A minibinder for a jacalin-type lectin domain from Ficus carica

Our starting design is a 64-residue minibinder that lays an extended N-terminal loop and its first helix against a jacalin-type lectin domain-containing protein from the fig, Ficus carica. Nothing here is measured: every structure and every effect on binding is a computed prediction.

Target sequence: MYIAKVGPWGGSGGRAWDDKSHTGINTIYLSHGDCIGSFQVIYRNQGSQPIIGVKHQCGADGFKDETIGLGVGEVIVKVSGYFGSARQHTVVRSLTFTTNRRTYGPYGKQEGEHFDFPIQRGVIVGFFGATGDVLDSIGFHLSC

Starting binder sequence: VKAAPVRFEFPPIDTVEEYEMAYDIVRVLLENFEKRSSSGNSEQRKYSKSKLKYLEEELRKRLQ

Predicted complex (target, then binder):
């Protein structure tokens, strides 16, 4: 299995984390307000029970929770969003996940520097990033 | 605020499909830097283009 590491986008703060690589994405849980807060991924496991990723919790209160449940055959084909200043740090301000079926988001606030990563080949098999009070940065593993 | 270049890491490339994915990643990241363009961003564009050229040379060496 060939896996490339792409990213992260965002700031240099927070504590780094890496969910490593799996066989695909089942569900994404995130919270958001003026930026992206907590982030947790449930990964596919080749017909076995899904793998519950670590919940990368934030310290910020009052953020709204979102669930992004991917169906059978549904894959992320674009990750886009914004990073910039919030809470006195450069952080992930907004995320949008586009699949072969629909767009999830935008979540957070679309302010700062825009990024847009269409996935031409391969699939996302894992996420990595850094989290402090909120999501400081995010990147992913691509497999072909 | 100075944006750091988005990093990428590739294992050694053995197949055409692996090269094509790596090439697509570099191309998309280069396009993102070009869209963010200001007068101060020319050094980062040159860096990204040299990385793309390096990857093209690596493919030619491995898949001749």

The binder's loop runs alongside the target's first strand, with R7 and E9 forming backbone hydrogen bonds to target G7 and K5, respectively. The helix rests binder M21, I25, V28 and L29 on a largely nonpolar surface that includes target Y2, V6, F117 and L142. At the edges, binder E20 and D24 form salt bridges with target R121, and binder R36 forms one with target E113. Each round makes one substitution in the binder and compares it with the baseline, the best design up to that point.

We begin with E18M, at a helix glutamate that packs against target Y2. There is reason to expect that this substitution weakens binding. The variant has no reliable modelled pose, so we cannot say what the methionine touches. The loss of charge may matter, but the contacts offer no explanation.

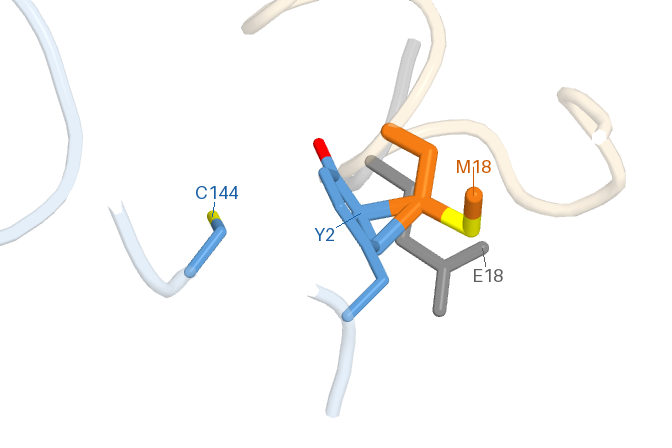
E18M near target Y2 and C144, with the old side chain in gray, the new one in orange and target residues in blue. The close-ups each come from a single predicted structure, whose polar contacts are dashed; a bond that most other predictions lack is treated as absent in the text.

The second round, E18F, puts an aromatic ring in place of the same glutamate beside target Y2. With phenylalanine in place, the target is predicted to be engaged less well than by the baseline. Again the binder cannot be placed with confidence. Aromatic rings often stack favorably, but a nearby tyrosine does not guarantee suitable geometry.

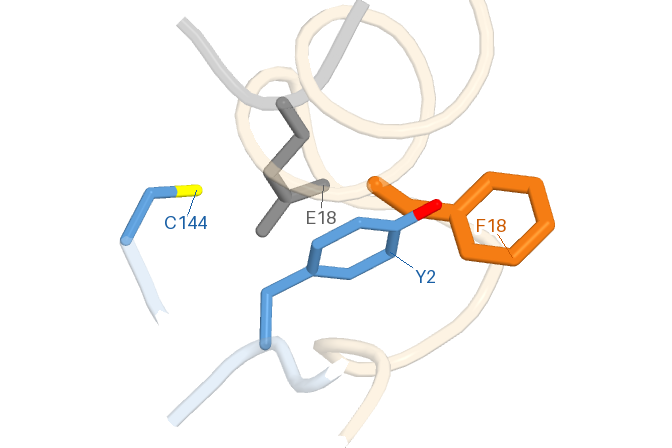
E18F overlaid on the baseline pose, with target Y2 and C144.

V6F takes us to the loop, where the binder's valine lies against target G7 and W9. Compared with the baseline, it is predicted to preserve affinity. The phenylalanine touches the same residues, while binder K2 and A4 gain backbone hydrogen bonds to target S12 and G10, and binder A4 meets target G11. The site seems to have room for a ring, but the added contacts bring no clear advantage, and we keep valine.

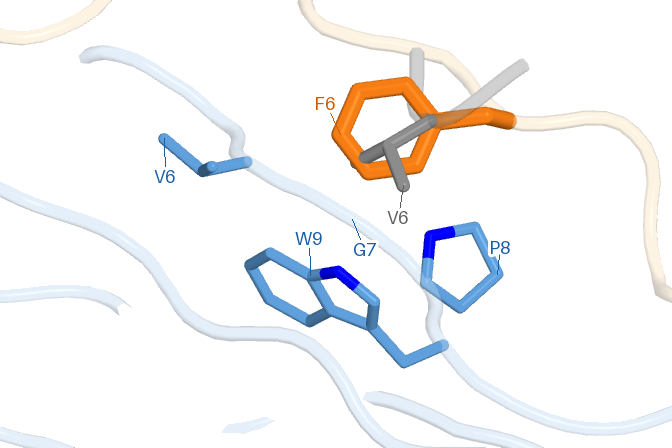
V6F beside target V6, G7, P8 and W9.

Next is M21N. This helix methionine sits among target Y2, R121, L142, S143 and C144. Introduced into the binder, asparagine lowers the predicted affinity, and no dependable pose emerges. A short polar amide probably cannot fill the space that methionine occupies, and burying it would cost its hydrogen bonds to water.

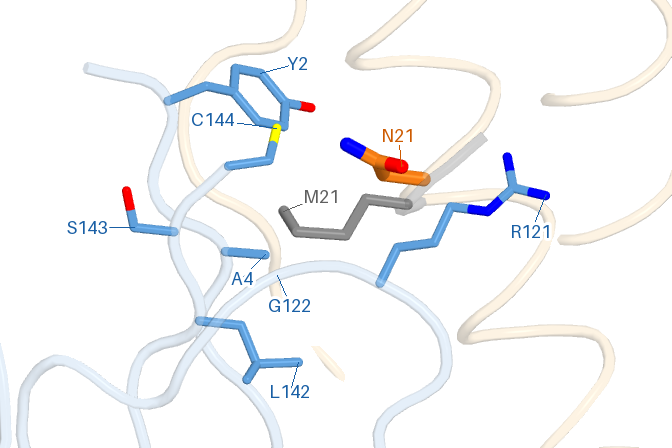
M21N overlaid on the baseline pose, with target Y2, A4, R121, L142 and their neighbors.

Farther along the helix, N32T replaces an asparagine that packs on target D116 and hydrogen-bonds to its backbone. Here predicted binding stays about where it was. Threonine only grazes D116 and the hydrogen bond disappears, which suggests that the bond contributes little, perhaps because water can replace it. Asparagine stays.

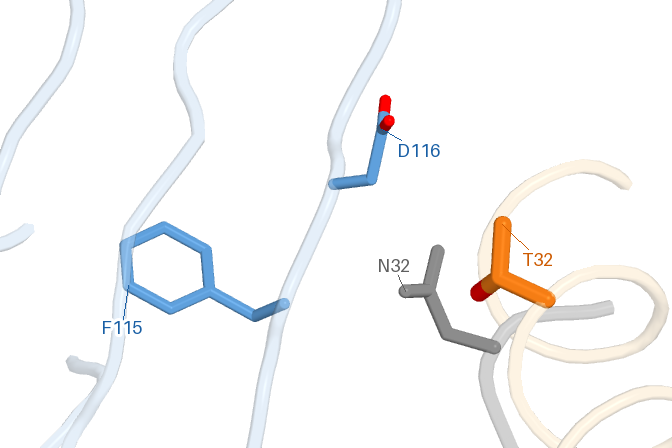
N32T beside target F115 and D116.

E18Y returns to the glutamate against target Y2, this time with a ring that carries a hydroxyl. In the model it seems to hurt binding, and the pose is uncertain. Methionine, phenylalanine and tyrosine all remove the negative charge and add nonpolar bulk. Either change could be responsible, and these variants do not separate them.

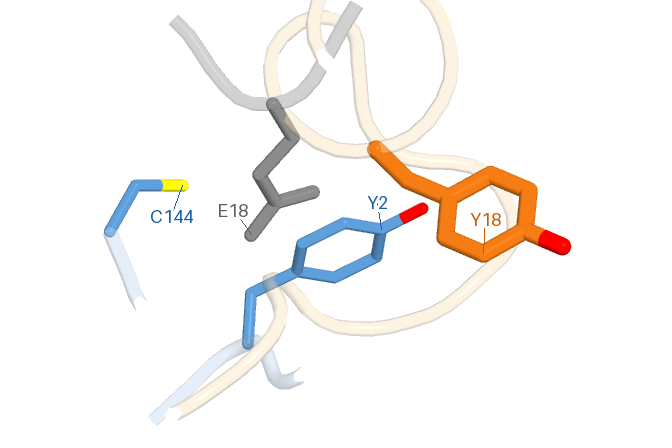
E18Y overlaid on the baseline pose, with target Y2 and C144.

Now consider L29D, at a helix leucine that rests on target F117. We can expect this substitution to make binding weaker. The model finds no convincing placement for the variant. Aspartate would bring a charge to a nonpolar surface, and it is also less favorable in a helix than leucine, so both packing and folding may suffer.

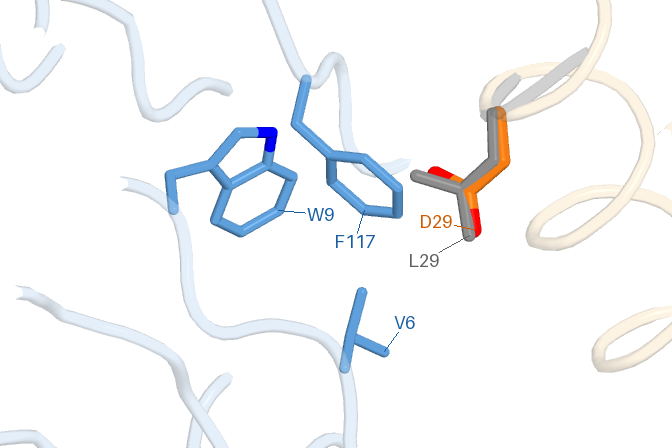
L29D overlaid on the baseline pose, with target V6, W9 and F117.

M21Q revisits the methionine lodged among target Y2, R121, L142, S143 and C144. With glutamine there, the computed engagement of the target is worse than the baseline's, and the binding mode is unresolved. Glutamine is close to methionine in length, so taken with asparagine it points to polarity as a likely problem.

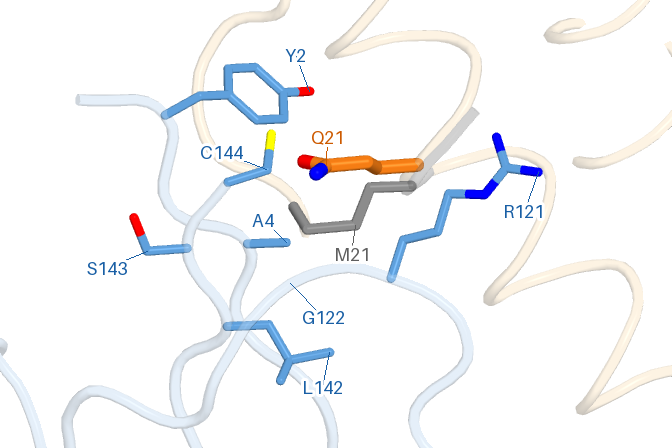
M21Q overlaid on the baseline pose, with target Y2, A4, R121, L142 and their neighbors.

M21F offers the same cluster of target residues a phenylalanine. Relative to the baseline, it is predicted to enhance affinity. The ring keeps all of methionine's partners and also reaches target A4. Elsewhere, binder A4 gains a backbone hydrogen bond to target G10, binder V28 meets target Q120 and binder L29 meets target W9, while binder P11 loses touch with target I3. A broad, rigid, nonpolar side chain probably fills the site more completely. M21F joins the baseline.

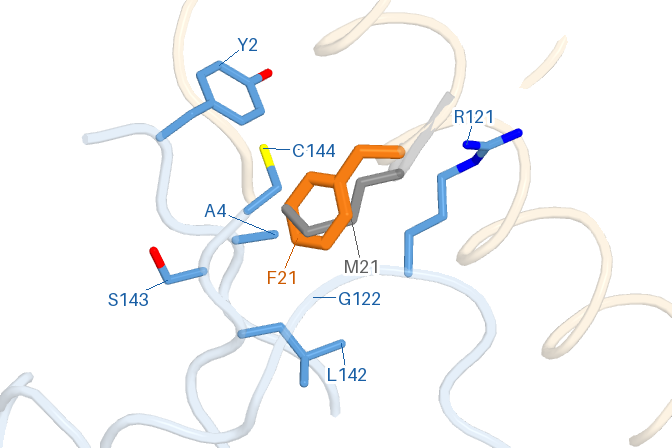
M21F among target Y2, A4, R121, G122, L142, S143 and C144.

A3L enlarges a loop alanine that, in this baseline, touches target F83. The substitution leaves predicted affinity essentially conserved. Leucine also touches F83, and binder P11 regains its contact with target I3. The extra carbons find no new partner, which may be why they add so little. We retain alanine.

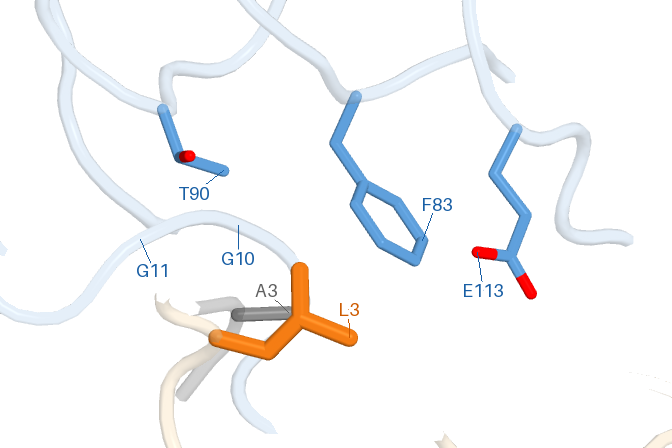
A3L near target G10, G11, F83, T90 and E113.

F21I exchanges the ring that contacts target Y2, A4, R121, L142, S143 and C144 for a branched aliphatic side chain. Predicted binding gets much worse, and there is no trustworthy pose to inspect. Nonpolar character alone appears insufficient. Isoleucine branches close to the backbone and reaches less far than methionine or phenylalanine, so it may crowd the entrance to the site while leaving the interior unfilled.

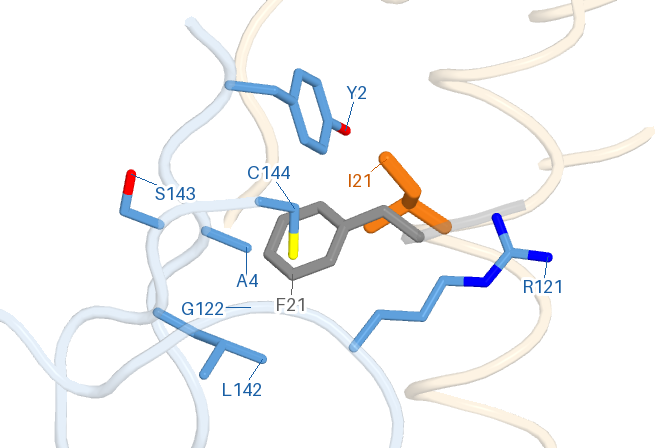
F21I among target Y2, A4, R121, G122, L142, S143 and C144.

One position earlier, E20L replaces a glutamate that packs on target R121 and forms a salt bridge with it. By the prediction, this substitution helps binding a great deal. Leucine gives up the salt bridge but still packs on R121. Binder P11 recovers its contact with target I3, while binder V6 and F10 lose theirs with target G7 and Y2, respectively. These shifts do not explain so large a gain. Possibly leucine suits the nonpolar stem of the arginine, whose charge already has a partner in binder D24. E20L is carried forward with M21F.

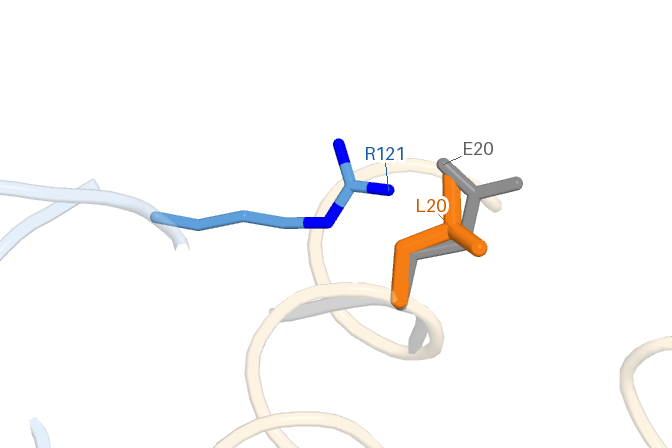
E20L beside target R121.

P5W changes a loop proline that only brushes target P8. The expectation is that it makes binding neither stronger nor weaker. Tryptophan forms no consistent contact with the target, so this side chain probably faces solvent, where its size is of little use. Proline stays.

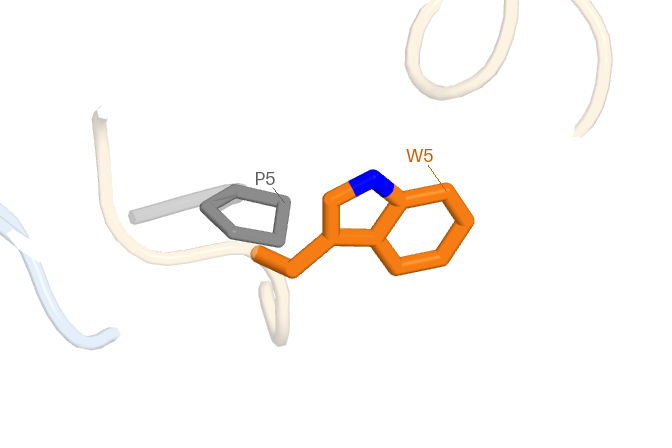
P5W, with no target residue close enough to be drawn.

P11V changes another loop proline, which packs on target Y2 and I3 and hydrogen-bonds to Y2 through its backbone. With valine in place, the target is predicted to be engaged far less well than by the baseline. Valine still touches Y2, but the hydrogen bond and the I3 contact are gone. The I3 contact also vanishes in the favorable M21F round, so its loss is unlikely to be the whole cause. More plausibly, the proline ring holds the backbone in the shape needed for the hydrogen bond.

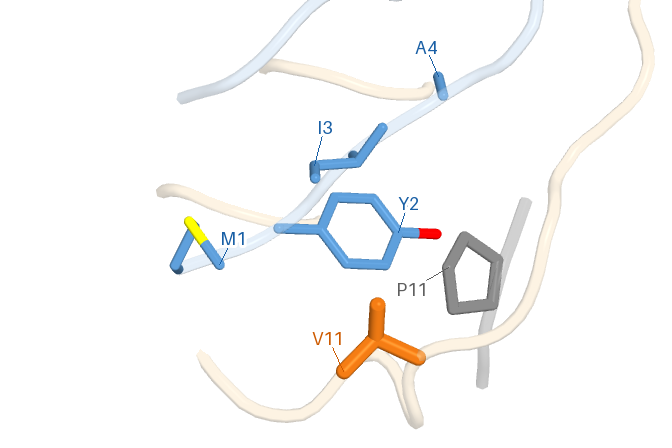
P11V beside target M1, Y2, I3 and A4.

E9M alters a glutamate that packs on target K5 and pairs with it backbone to backbone. It is predicted to keep affinity near that of the baseline. Methionine maintains both interactions, and binder A4 picks up a contact with target S12. Since either residue supplies the backbone hydrogen bond, the charge seems to matter little. We keep glutamate.

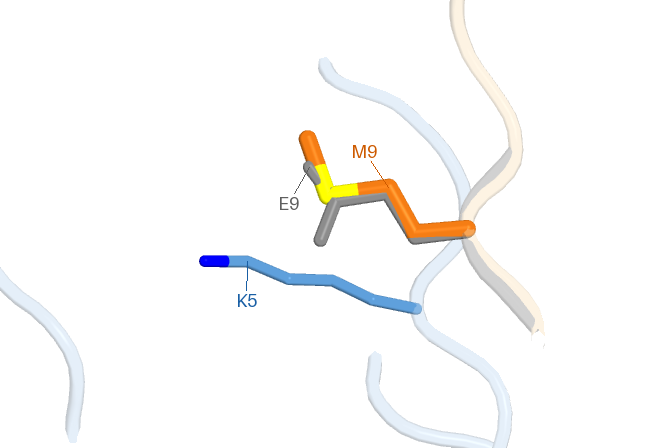
E9M beside target K5.

V1D changes the binder's N-terminal valine, which makes only glancing contact with target H89 and T90. Aspartate here gives an improved predicted affinity. It packs on H89 and hydrogen-bonds to it, its side chain bonds to the backbone of T90, and its own backbone also bonds to T90. Binder K2 gains a hydrogen bond from its backbone to target S12, and binder V6 again touches target G7. A small polar side chain appears to fasten a loose chain end to this polar patch. V1D joins the baseline.

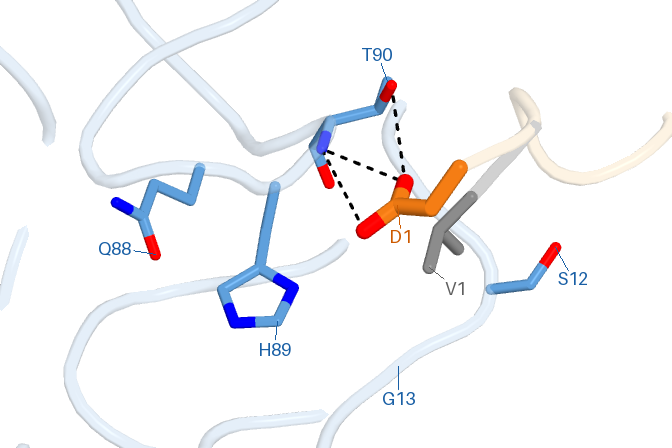
V1D near target S12, G13, Q88, H89 and T90.

The best design overall therefore carries V1D, E20L and M21F. It is predicted to bind far better than the starting design, and its interface is modelled with confidence.

Final binder sequence: DKAAPVRFEFPPIDTVEEYLFAYDIVRVLLENFEKRSSSGNSEQRKYSKSKLKYLEEELRKRLQ

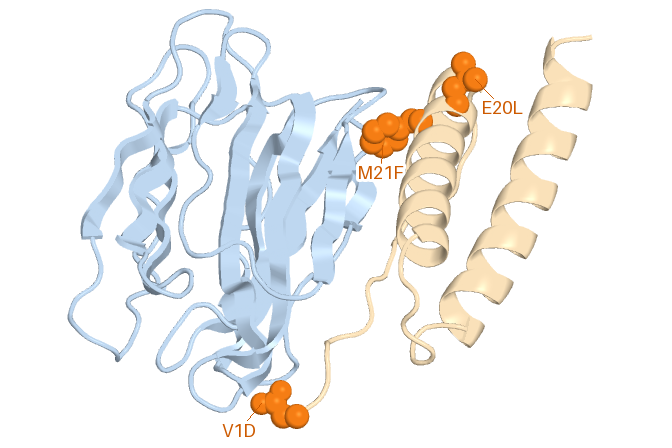
The final complex, with the target in pale blue, the binder in pale orange and the side chains that differ from the start as orange spheres.

What does this target want from a binder? On the helix, the predictions favor a large nonpolar side chain with good reach at position 21, with phenylalanine the best of those tried, beside target Y2, A4 and L142. They favor leucine over glutamate at position 20 against target R121, and leucine over aspartate at position 29 against target F117. Binder D24, I25, V28 and R36 also contact the target, though their contributions remain untested.

On the loop, the predictions favor backbone pairing along the target's first strand and the loop that follows it, proline at position 11 against target Y2, and aspartate at position 1 to hydrogen-bond with target H89 and T90. Binder positions 3, 5, 6, 9 and 32 each tolerate the one alternative tried, without clear gain. The changes to avoid, by these predictions, are amides or isoleucine at 21, aspartate at 29, valine at 11, and methionine or an aromatic ring in place of the glutamate at 18.